How can an antibody grip a patch where acids, bases and aromatic rings lie side by side? On this bacterial DUF433 domain-containing protein, helices present all three around a short loop with exposed backbone, so a binder has to match charge, shape and hydrogen bonding together.

Target sequence: MTTASTNIGTLVTRTPGLHGGSPHISGKGITVRRVVTWYKRGLNAEEICDRIGNLTLAEVYAALTYYHANKTEIETDLAMQAAEAKRLESLHGGNQPASHE

Starting antibody Fv: VH: EVQLQQSGPELVKPGASVKMSCKASGYTFTHSSMHWVKQKPGQGLEWIGYIFIFFDDTKYNEKFKGKATLTSDKSSSTAYMELSSLTSEDSAVYYCARIGLNGYWGQGTLVTVSA VL: DIVMTQSPATLSVTPGDRVSLSCRASQSIEDMVHWYRQKSHESPRLLIKYASRLISGIPSRFSGSGSGSDFTLSINSVEPEDVGVYYCQNVFQPPKTFGSGTKLEIK

Predicted starting complex, target first:
């Protein structure tokens, strides 16, 4: 081992049985769709890092790059999560955060 | 030290277009967004939109769609806003801003639309 | 669009007074509000991000509080240099709208 270079291929992964197999940040419980949710609310990569505190800029860019390369997959994932949140809301009658946005 | 240097004042005729610039220094330009804000004399602040430089992703206030166009040049660390089909209602100071984090604003570009 | 309602429109105070400026969002925006001060003929300056996080270099007499839809900027002992117009901004989602501002004046 002669370098401290990060292997970029390890930053986003899938774990069977975790998040329904959705892509997530390696070693963290944060999914690509969650990073994209903040991005779609208008946070840029620096702001996501600042807000979340547990993400590096490299991890955020990996998630956003994954999204831009796999938009259909992640948009479908987002839509499925929004539909599940609505189903749970109707069962519990509670106020939900803006998960449908 | 973060600095946003905006282009100088513009005096333009109705119906024309103007393109103003915002040159950034002191941070990694591509990792951030550039926001644009309008302020008419003696009035408050109105958010126009932003461009996230890395992906060239833009978001506009619906009020400014078709009026404002946001672009950037990564090689010169410069963001641009073009205003089209100018009317007297477009006369204002226009700010570029790196909102969030520590919040840095340019000095503003005065646009005066006069027949 | 999220409407940010600031009150009062103008606040006239004496140096040393404690003041509170109100900002109300038309829907819950969590803690996602920024506060700015704009002095005459200057660009706005960020004072507080995410409702309560004071920006480095801003005096500790400034503080912010609130969550949901009600937010407050406080100055615990006003100084003459605090004159200006204070704006809150929705940073929860686009359009990232500003409030109409509160003008702070010294008597």
């Amino acid at each position: 081992m002669t370098t401290a270079s990060t292997n970029i291929g390890t930053l986003v992964t899938r774990t069977p049985g975790l998040h329904g197999g959705s892509p997530h940040i390696s070693g963290k419980g944060i999914t690509v769709r969650r990073v994209v949710t903040w991005y779609k609310r208008g946070l840029n990569a620096e702001e996501i890092c600042d807000r979340i505190g547990n993400l590096t800029l490299a991890e955020v860019y990996a998630a956003l790059t994954y999204y831009h390369a796999n938009k259909t997959e992640i948009e479908t994932d987002l839509a499925m999560q929004a539909a599940e949140a609505k189903r749970l809301e109707s069962l519990h009658g509670g106020n939900q955060p803006a998960s449908h946005e | 030290e973060v600095q946003l240097q905006q282009s100088g004042p513009e005096l333009v005729k109705p119906g024309a277009s103007v393109k103003m610039s915002c040159k950034a220094s002191g941070y990694t330009f591509t990792h951030s967004s550039m926001h644009w804000v309008k302020q008419k004399p003696g009035q408050g602040l109105e958010w126009i939109g932003y461009i996230f430089i890395f992906f060239d992703d833009t978001k506009y206030n619906e009020k400014f769609k078709g009026k404002a166009t946001l672009t950037s040049d990564k090689s010169s660390s410069t963001a641009y806003m073009e205003l089209s089909s100018l009317t007297s209602e477009d006369s204002a100071v226009y700010y570029c801003a790196r909102i969030g984090l520590n919040g840095y604003w340019g000095q503003g570009t005065l646009v005066t639309v006069s027949a | 669009d999220i409407v940010m309602t600031q009150s009062p429109a103008t606040l006239s105070v004496t140096p040393g007074d404690r003041v509170s400026l109100s900002c109300r969002a038309s829907q819950s925006i969590e803690d996602m509000v920024h506060w700015y001060r704009q002095k005459s003929h200057e660009s706005p300056r960020l004072l507080i991000k995410y409702a309560s996080r004071l920006i480095s270099g801003i005096p500790s007499r400034f503080s912010g509080s609130g969550s949901g839809s009600d937010f407050t900027l406080s100055i615990n002992s006003v100084e003459p240099e605090d004159v200006g117009v204070y704006y809150c901004q929705n940073v929860f989602q686009p359009p990232k709208t500003f409030g109409s501002g509160t003008k702070l004046e010294i008597k």

The structures and every change in binding are computed predictions, unconfirmed by measurement. Numbering runs sequentially along each chain. Each round edits the baseline, the best design so far, and only improvements are carried forward.

## Round 1

Light-chain R53, in CDR-L2, forms a salt bridge with target D50. Would R53G strengthen the grip?

No, predicted binding stays roughly where it was. Glycine makes no lasting contact, so the bridge seems dispensable, perhaps because light-chain K49 also pairs with that aspartate.

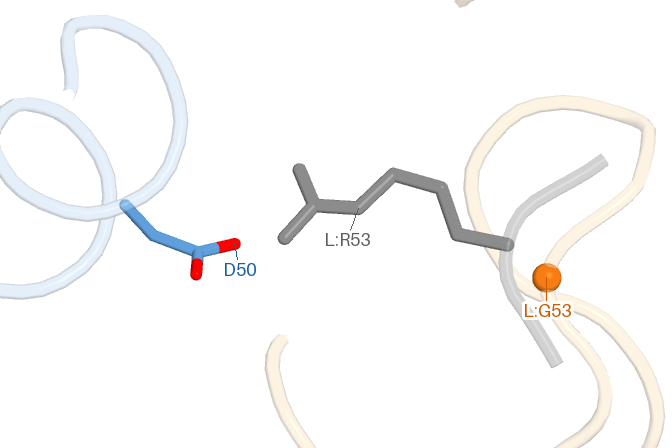
Light-chain R53G near target D50, with the old side chain gray, the new one orange and the target blue. Dashes in these pictures mark polar contacts in a single prediction; only those that persist from model to model count as bonds in the text.

## Round 2

Heavy-chain L101, in CDR-H3, rests against target E46 and D50. Does L101M raise, lower or preserve binding?

It is predicted to preserve it. Methionine touches the same acids and, like leucine, offers them no complementary charge.

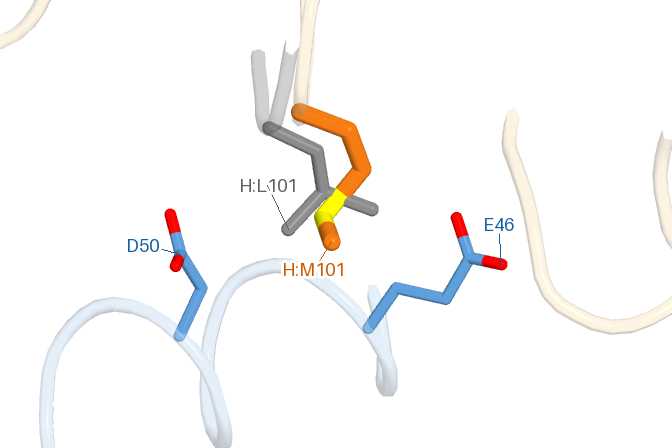
Heavy-chain L101M beside target E46 and D50.

## Round 3

Heavy-chain S33, in CDR-H1, hydrogen-bonds to target N44. What is the likely effect of S33R?

A predicted loss in binding. Arginine bonds to the backbone of target Y39, G42 and L43, but other heavy-chain contacts with target N44, E46 and D50 disappear. The long side chain may crowd its neighbors.

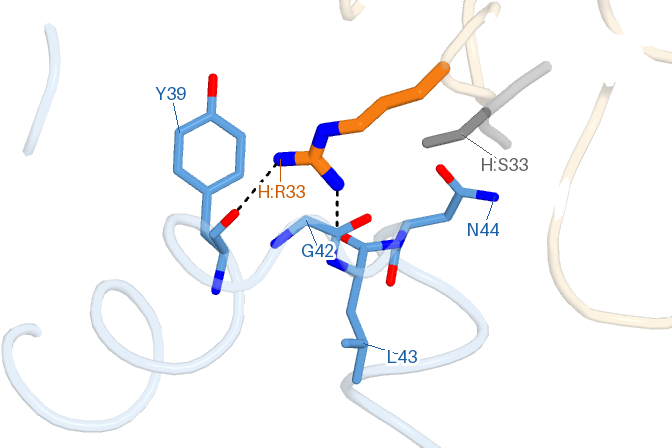
Heavy-chain S33R with target Y39, G42, L43 and N44.

## Round 4

Heavy-chain S32 hydrogen-bonds to target E46, while heavy-chain F52, in CDR-H2, touches target Y39, N44 and Y61. Would S32M with F52Y tighten the hold?

No, modelled binding hardly moves. Methionine lies against target N44 and E46, and tyrosine bonds to target Y61 and the A45 backbone. Heavy-chain R98 loses its salt bridge to target E46, so gains and losses may cancel.

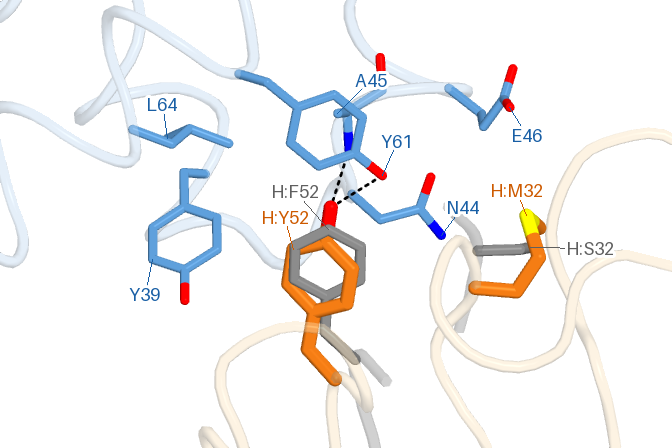
Heavy-chain S32M and F52Y among target Y39, N44, A45, E46 and Y61.

## Round 5

Heavy-chain S33 bonds to target N44, and light-chain F92, in CDR-L3, leans on target R41. Do heavy-chain S33Y and light-chain F92W raise, lower or preserve binding?

Together they lower predicted binding. Tryptophan keeps the arginine contact, and tyrosine bonds to the backbone of target Y39 and L43, but nearby heavy-chain contacts are lost. The resemblance to round 3 suggests crowding, though either edit could contribute.

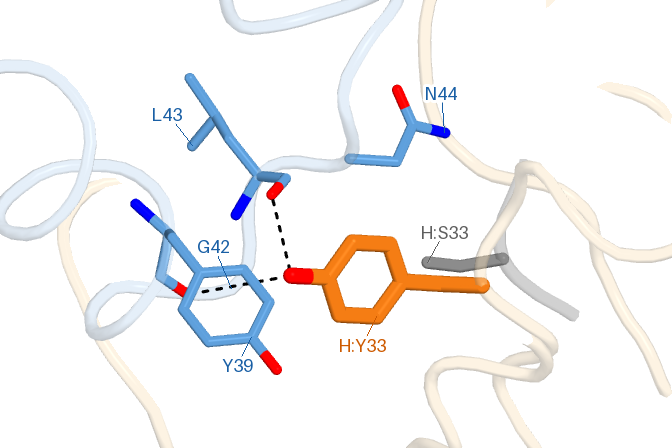
Heavy-chain S33Y with target Y39, G42, L43 and N44.

## Round 6

Heavy-chain F52 touches target Y39, N44 and Y61, and light-chain K96 bonds to the target G42 backbone. What should heavy-chain F52Q with light-chain K96Y do?

A loss in binding is expected. Glutamine bonds to the target backbone at L43, and tyrosine at R41 and G42. These contacts do not explain the decline.

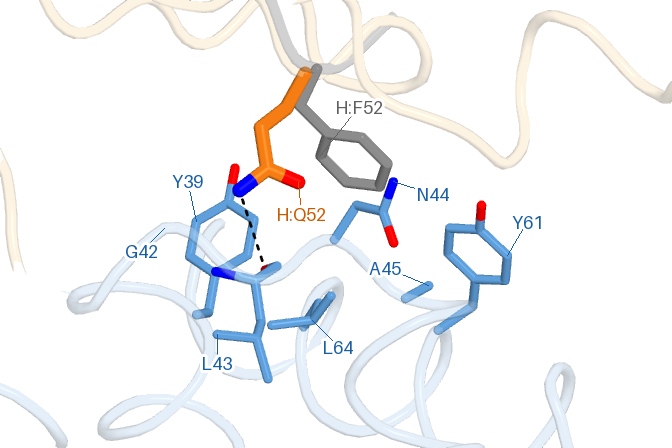
Heavy-chain F52Q near target Y39, L43, N44 and Y61.

## Round 7

Heavy-chain F55, in CDR-H2, sits against target L64 and H68. Would F55R strengthen the grip?

No, computed binding is about the same. Arginine only grazes target Y61, and the antibody shifts, letting heavy-chain S33 hydrogen-bond to target E46. That may offset the lost packing.

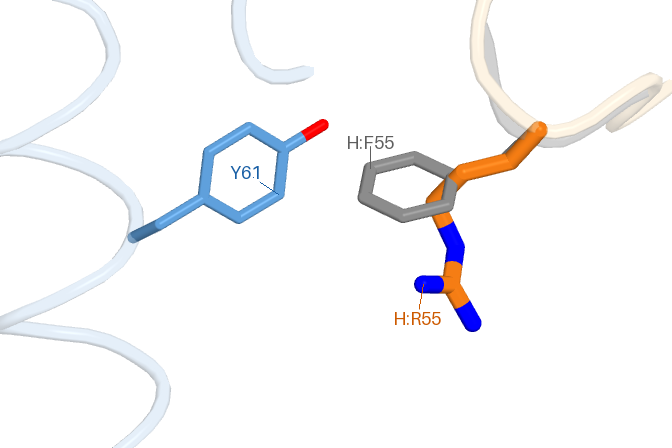
Heavy-chain F55R near target Y61, with the old binder laid onto the new pose.

## Round 8

Heavy-chain G100, in CDR-H3, scarcely reaches target E47. Does G100K raise, lower or preserve binding?

It raises predicted binding and enters the baseline. Lysine lies against target E46, and the pose shifts so that heavy-chain S33 bonds to that glutamate too. A similar rearrangement brings no gain in round 7, which points to the lysine itself. Its positive charge plausibly suits this acidic stretch, although no salt bridge appears.

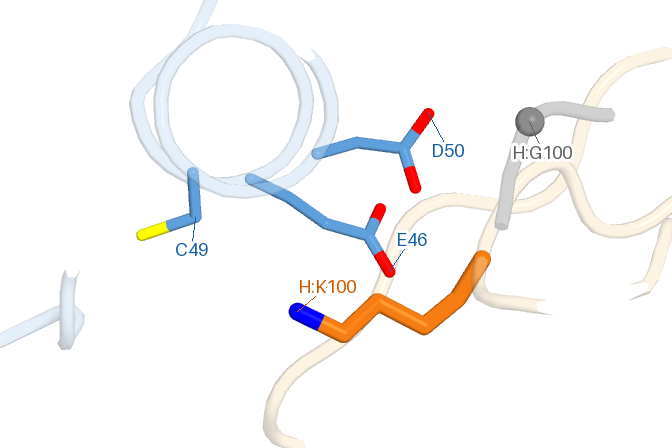
Heavy-chain G100K with target E46, C49 and D50, the old binder laid onto the new pose.

## Round 9

Heavy-chain K100 now rests on target E46. What is the likely effect of K100H?

A predicted loss. Histidine meets target E47 instead, the pose moves, and contacts with target G42, N44 and R51 drop away. A shorter, mostly neutral side chain probably suits these acids less well.

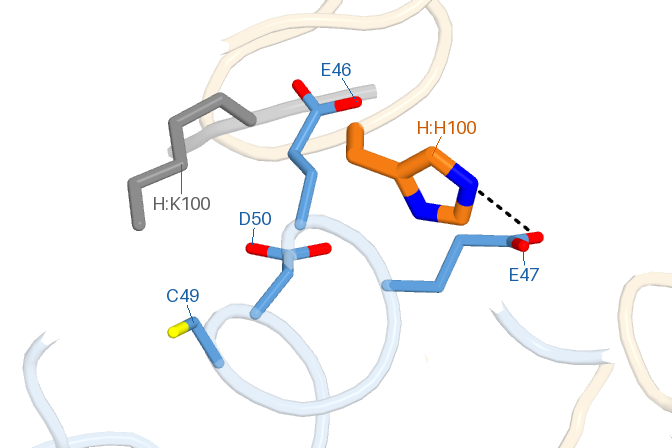
Heavy-chain K100H beside target E46, E47, C49 and D50.

## Round 10

Light-chain M32, in CDR-L1, touches target R51. Would M32W strengthen the hold?

Yes, modelled binding strengthens, and the edit joins the baseline. Tryptophan keeps target R51 and also reaches target W38 and L43. Its broad ring likely covers nonpolar surface that methionine leaves open.

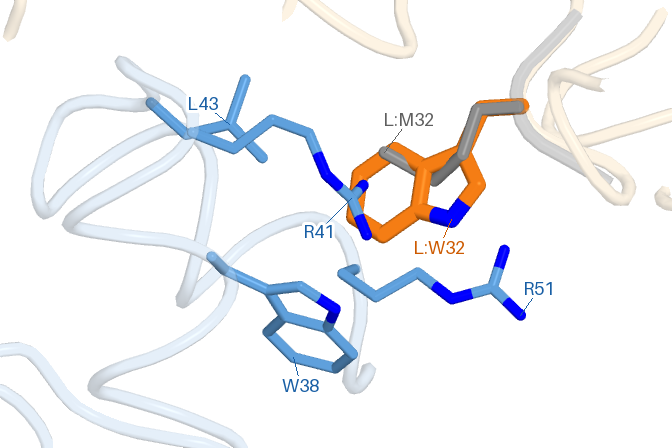
Light-chain M32W among target W38, R41, L43 and R51.

## Round 11

Light-chain Q93, in CDR-L3, lies against target R41. Does Q93P raise, lower or preserve binding?

It lowers predicted binding sharply. Proline has no stable contact, and packing elsewhere against target G42 and N44 is lost. Its constrained backbone may distort the antibody loop.

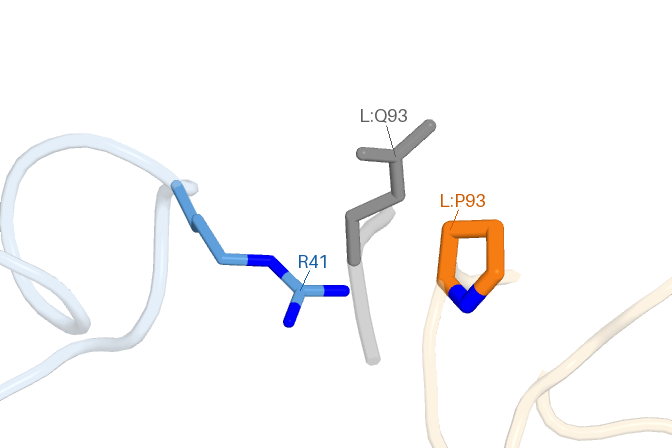
Light-chain Q93P near target R41.

## Round 12

In this baseline, heavy-chain F52 contacts target A45 and Y61, while heavy-chain L101 just brushes target D50. What is the likely effect of F52V with L101G?

A predicted gain, and the baseline takes both edits. Valine settles against target N44, the glycine backbone bonds to target D50, and heavy-chain Y50 gains a bond to the target G42 backbone. Smaller residues may permit a closer fit, but neither edit can be credited alone.

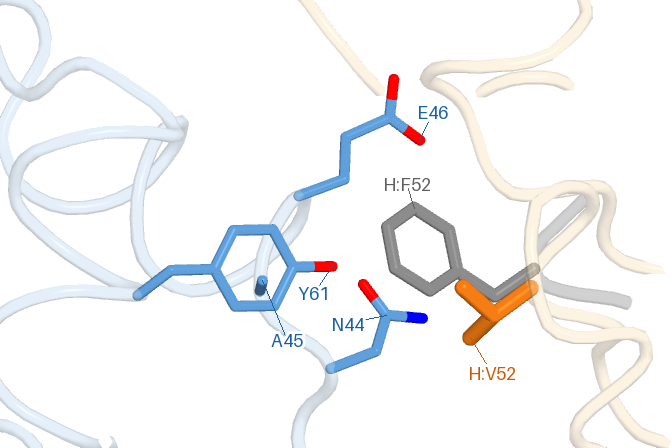
Heavy-chain F52V with target N44, A45, E46 and Y61.

## Round 13

Heavy-chain Y50, in CDR-H2, bonds to the target G42 backbone and touches target N44. Would Y50F improve the grip?

No, predicted binding stays about level. Phenylalanine gives up the bond but keeps the packing, and heavy-chain K59 now meets target G42. The hydroxyl appears optional.

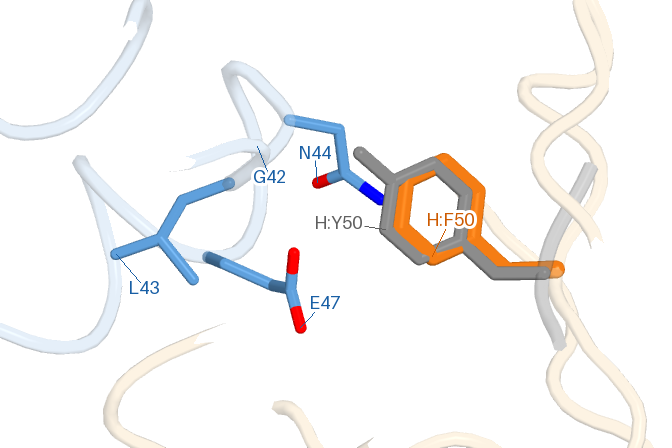
Heavy-chain Y50F near target G42, L43, N44 and E47.

## Round 14

Heavy-chain D56, in CDR-H2, has no lasting target contact, and light-chain F92 leans on target R41. Do heavy-chain D56G and light-chain F92L raise, lower or preserve binding?

They lower computed binding. Glycine makes no contact and leucine still touches the arginine, so the cause is unclear. A looser loop or the loss of an aromatic face could be responsible.

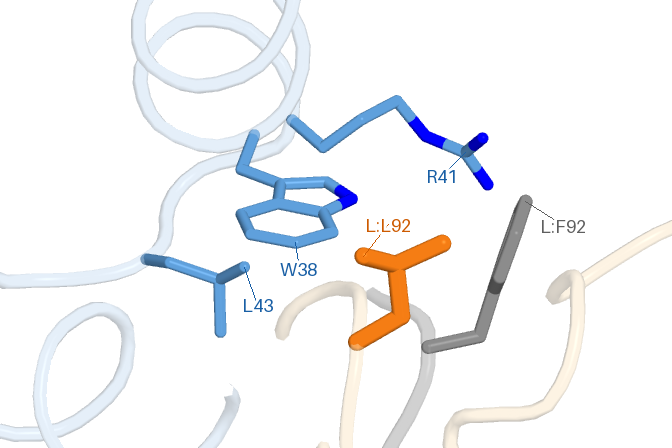
Light-chain F92L beside target W38, R41 and L43.

## Round 15

Light-chain D31, in CDR-L1, forms a salt bridge with target R51. What should D31Q do?

A large loss is predicted. Neutral glutamine finds no steady partner, the antibody shifts, and heavy-chain R98 loses its bridge to target E46. The original charge pair seems to help position both chains.

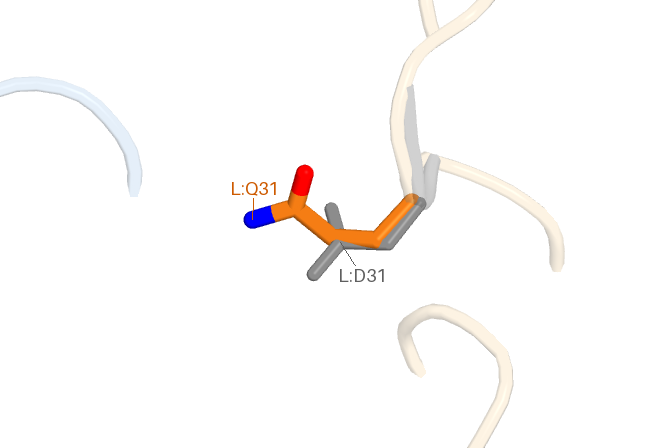
Light-chain D31Q, with the old binder laid onto the new pose.

## Round 16

Heavy-chain S33 bonds to target N44 and E46, and heavy-chain Y50 contacts target G42 and N44. Would S33T with Y50W strengthen binding?

No, the prediction is little changed. Threonine keeps serine's hydrogen bonds, probably because it too is small and carries a hydroxyl. Tryptophan rests on target N44 without bonding to target G42.

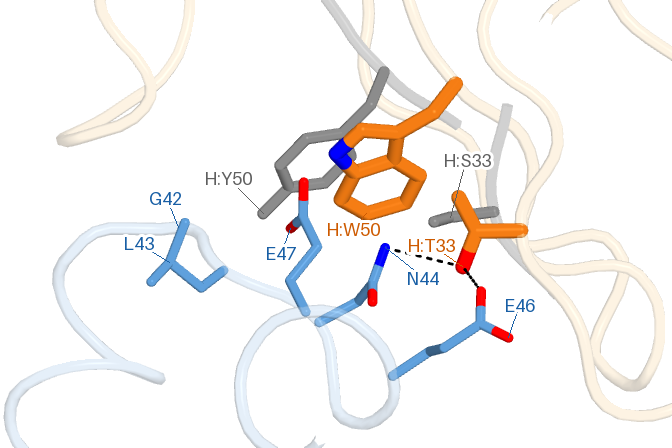
Heavy-chain S33T and Y50W with target G42, L43, N44, E46 and E47.

## Round 17

Heavy-chain H31, in CDR-H1, only skims target E46 and L57. Does H31T raise, lower or preserve binding?

It is expected to preserve it. Threonine just grazes target L57, suggesting that this position contributes little in the current pose.

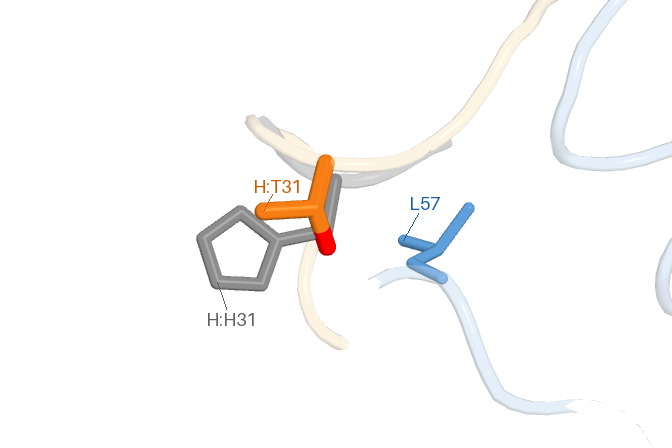
Heavy-chain H31T near target L57.

## What the target wants

The best design carries heavy-chain F52V, G100K and L101G with light-chain M32W, and is predicted to bind far better than the starting antibody.

Final sequence: VH: EVQLQQSGPELVKPGASVKMSCKASGYTFTHSSMHWVKQKPGQGLEWIGYIVIFFDDTKYNEKFKGKATLTSDKSSSTAYMELSSLTSEDSAVYYCARIKGNGYWGQGTLVTVSA VL: DIVMTQSPATLSVTPGDRVSLSCRASQSIEDWVHWYRQKSHESPRLLIKYASRLISGIPSRFSGSGSGSDFTLSINSVEPEDVGVYYCQNVFQPPKTFGSGTKLEIK

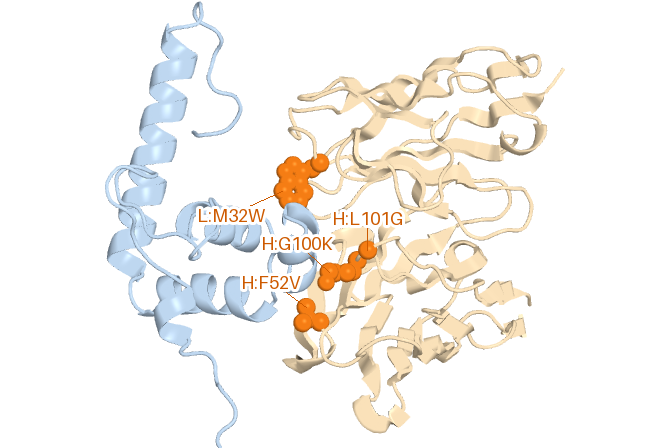
The final complex, with the target pale blue, the binder pale orange and the changed side chains as orange spheres.

The predictions favor matching each charged region of the target. Target R51 calls for an acid at light-chain 31, with a broad aromatic at light-chain 32 that also covers target W38 and L43. The target acids E46, E47 and D50 are met by heavy-chain R98 and K100 and light-chain K96 and K49.

At the target loop from G42 to N44, the models favor a small hydroxyl-bearing residue at heavy-chain 33 and accept several aromatics at heavy-chain 50. Valine at heavy-chain 52 and glycine at heavy-chain 101 are supported as a pair. Against target R41, light-chain F92 and Q93 look worth keeping.

The predictions argue most strongly against neutralizing light-chain D31 or placing proline at light-chain 93. They also discourage bulk at heavy-chain 33 and histidine in place of heavy-chain K100. Extra hydrogen bonds alone do not ensure a predicted gain, so weigh each edit by what happens to its neighbors as well.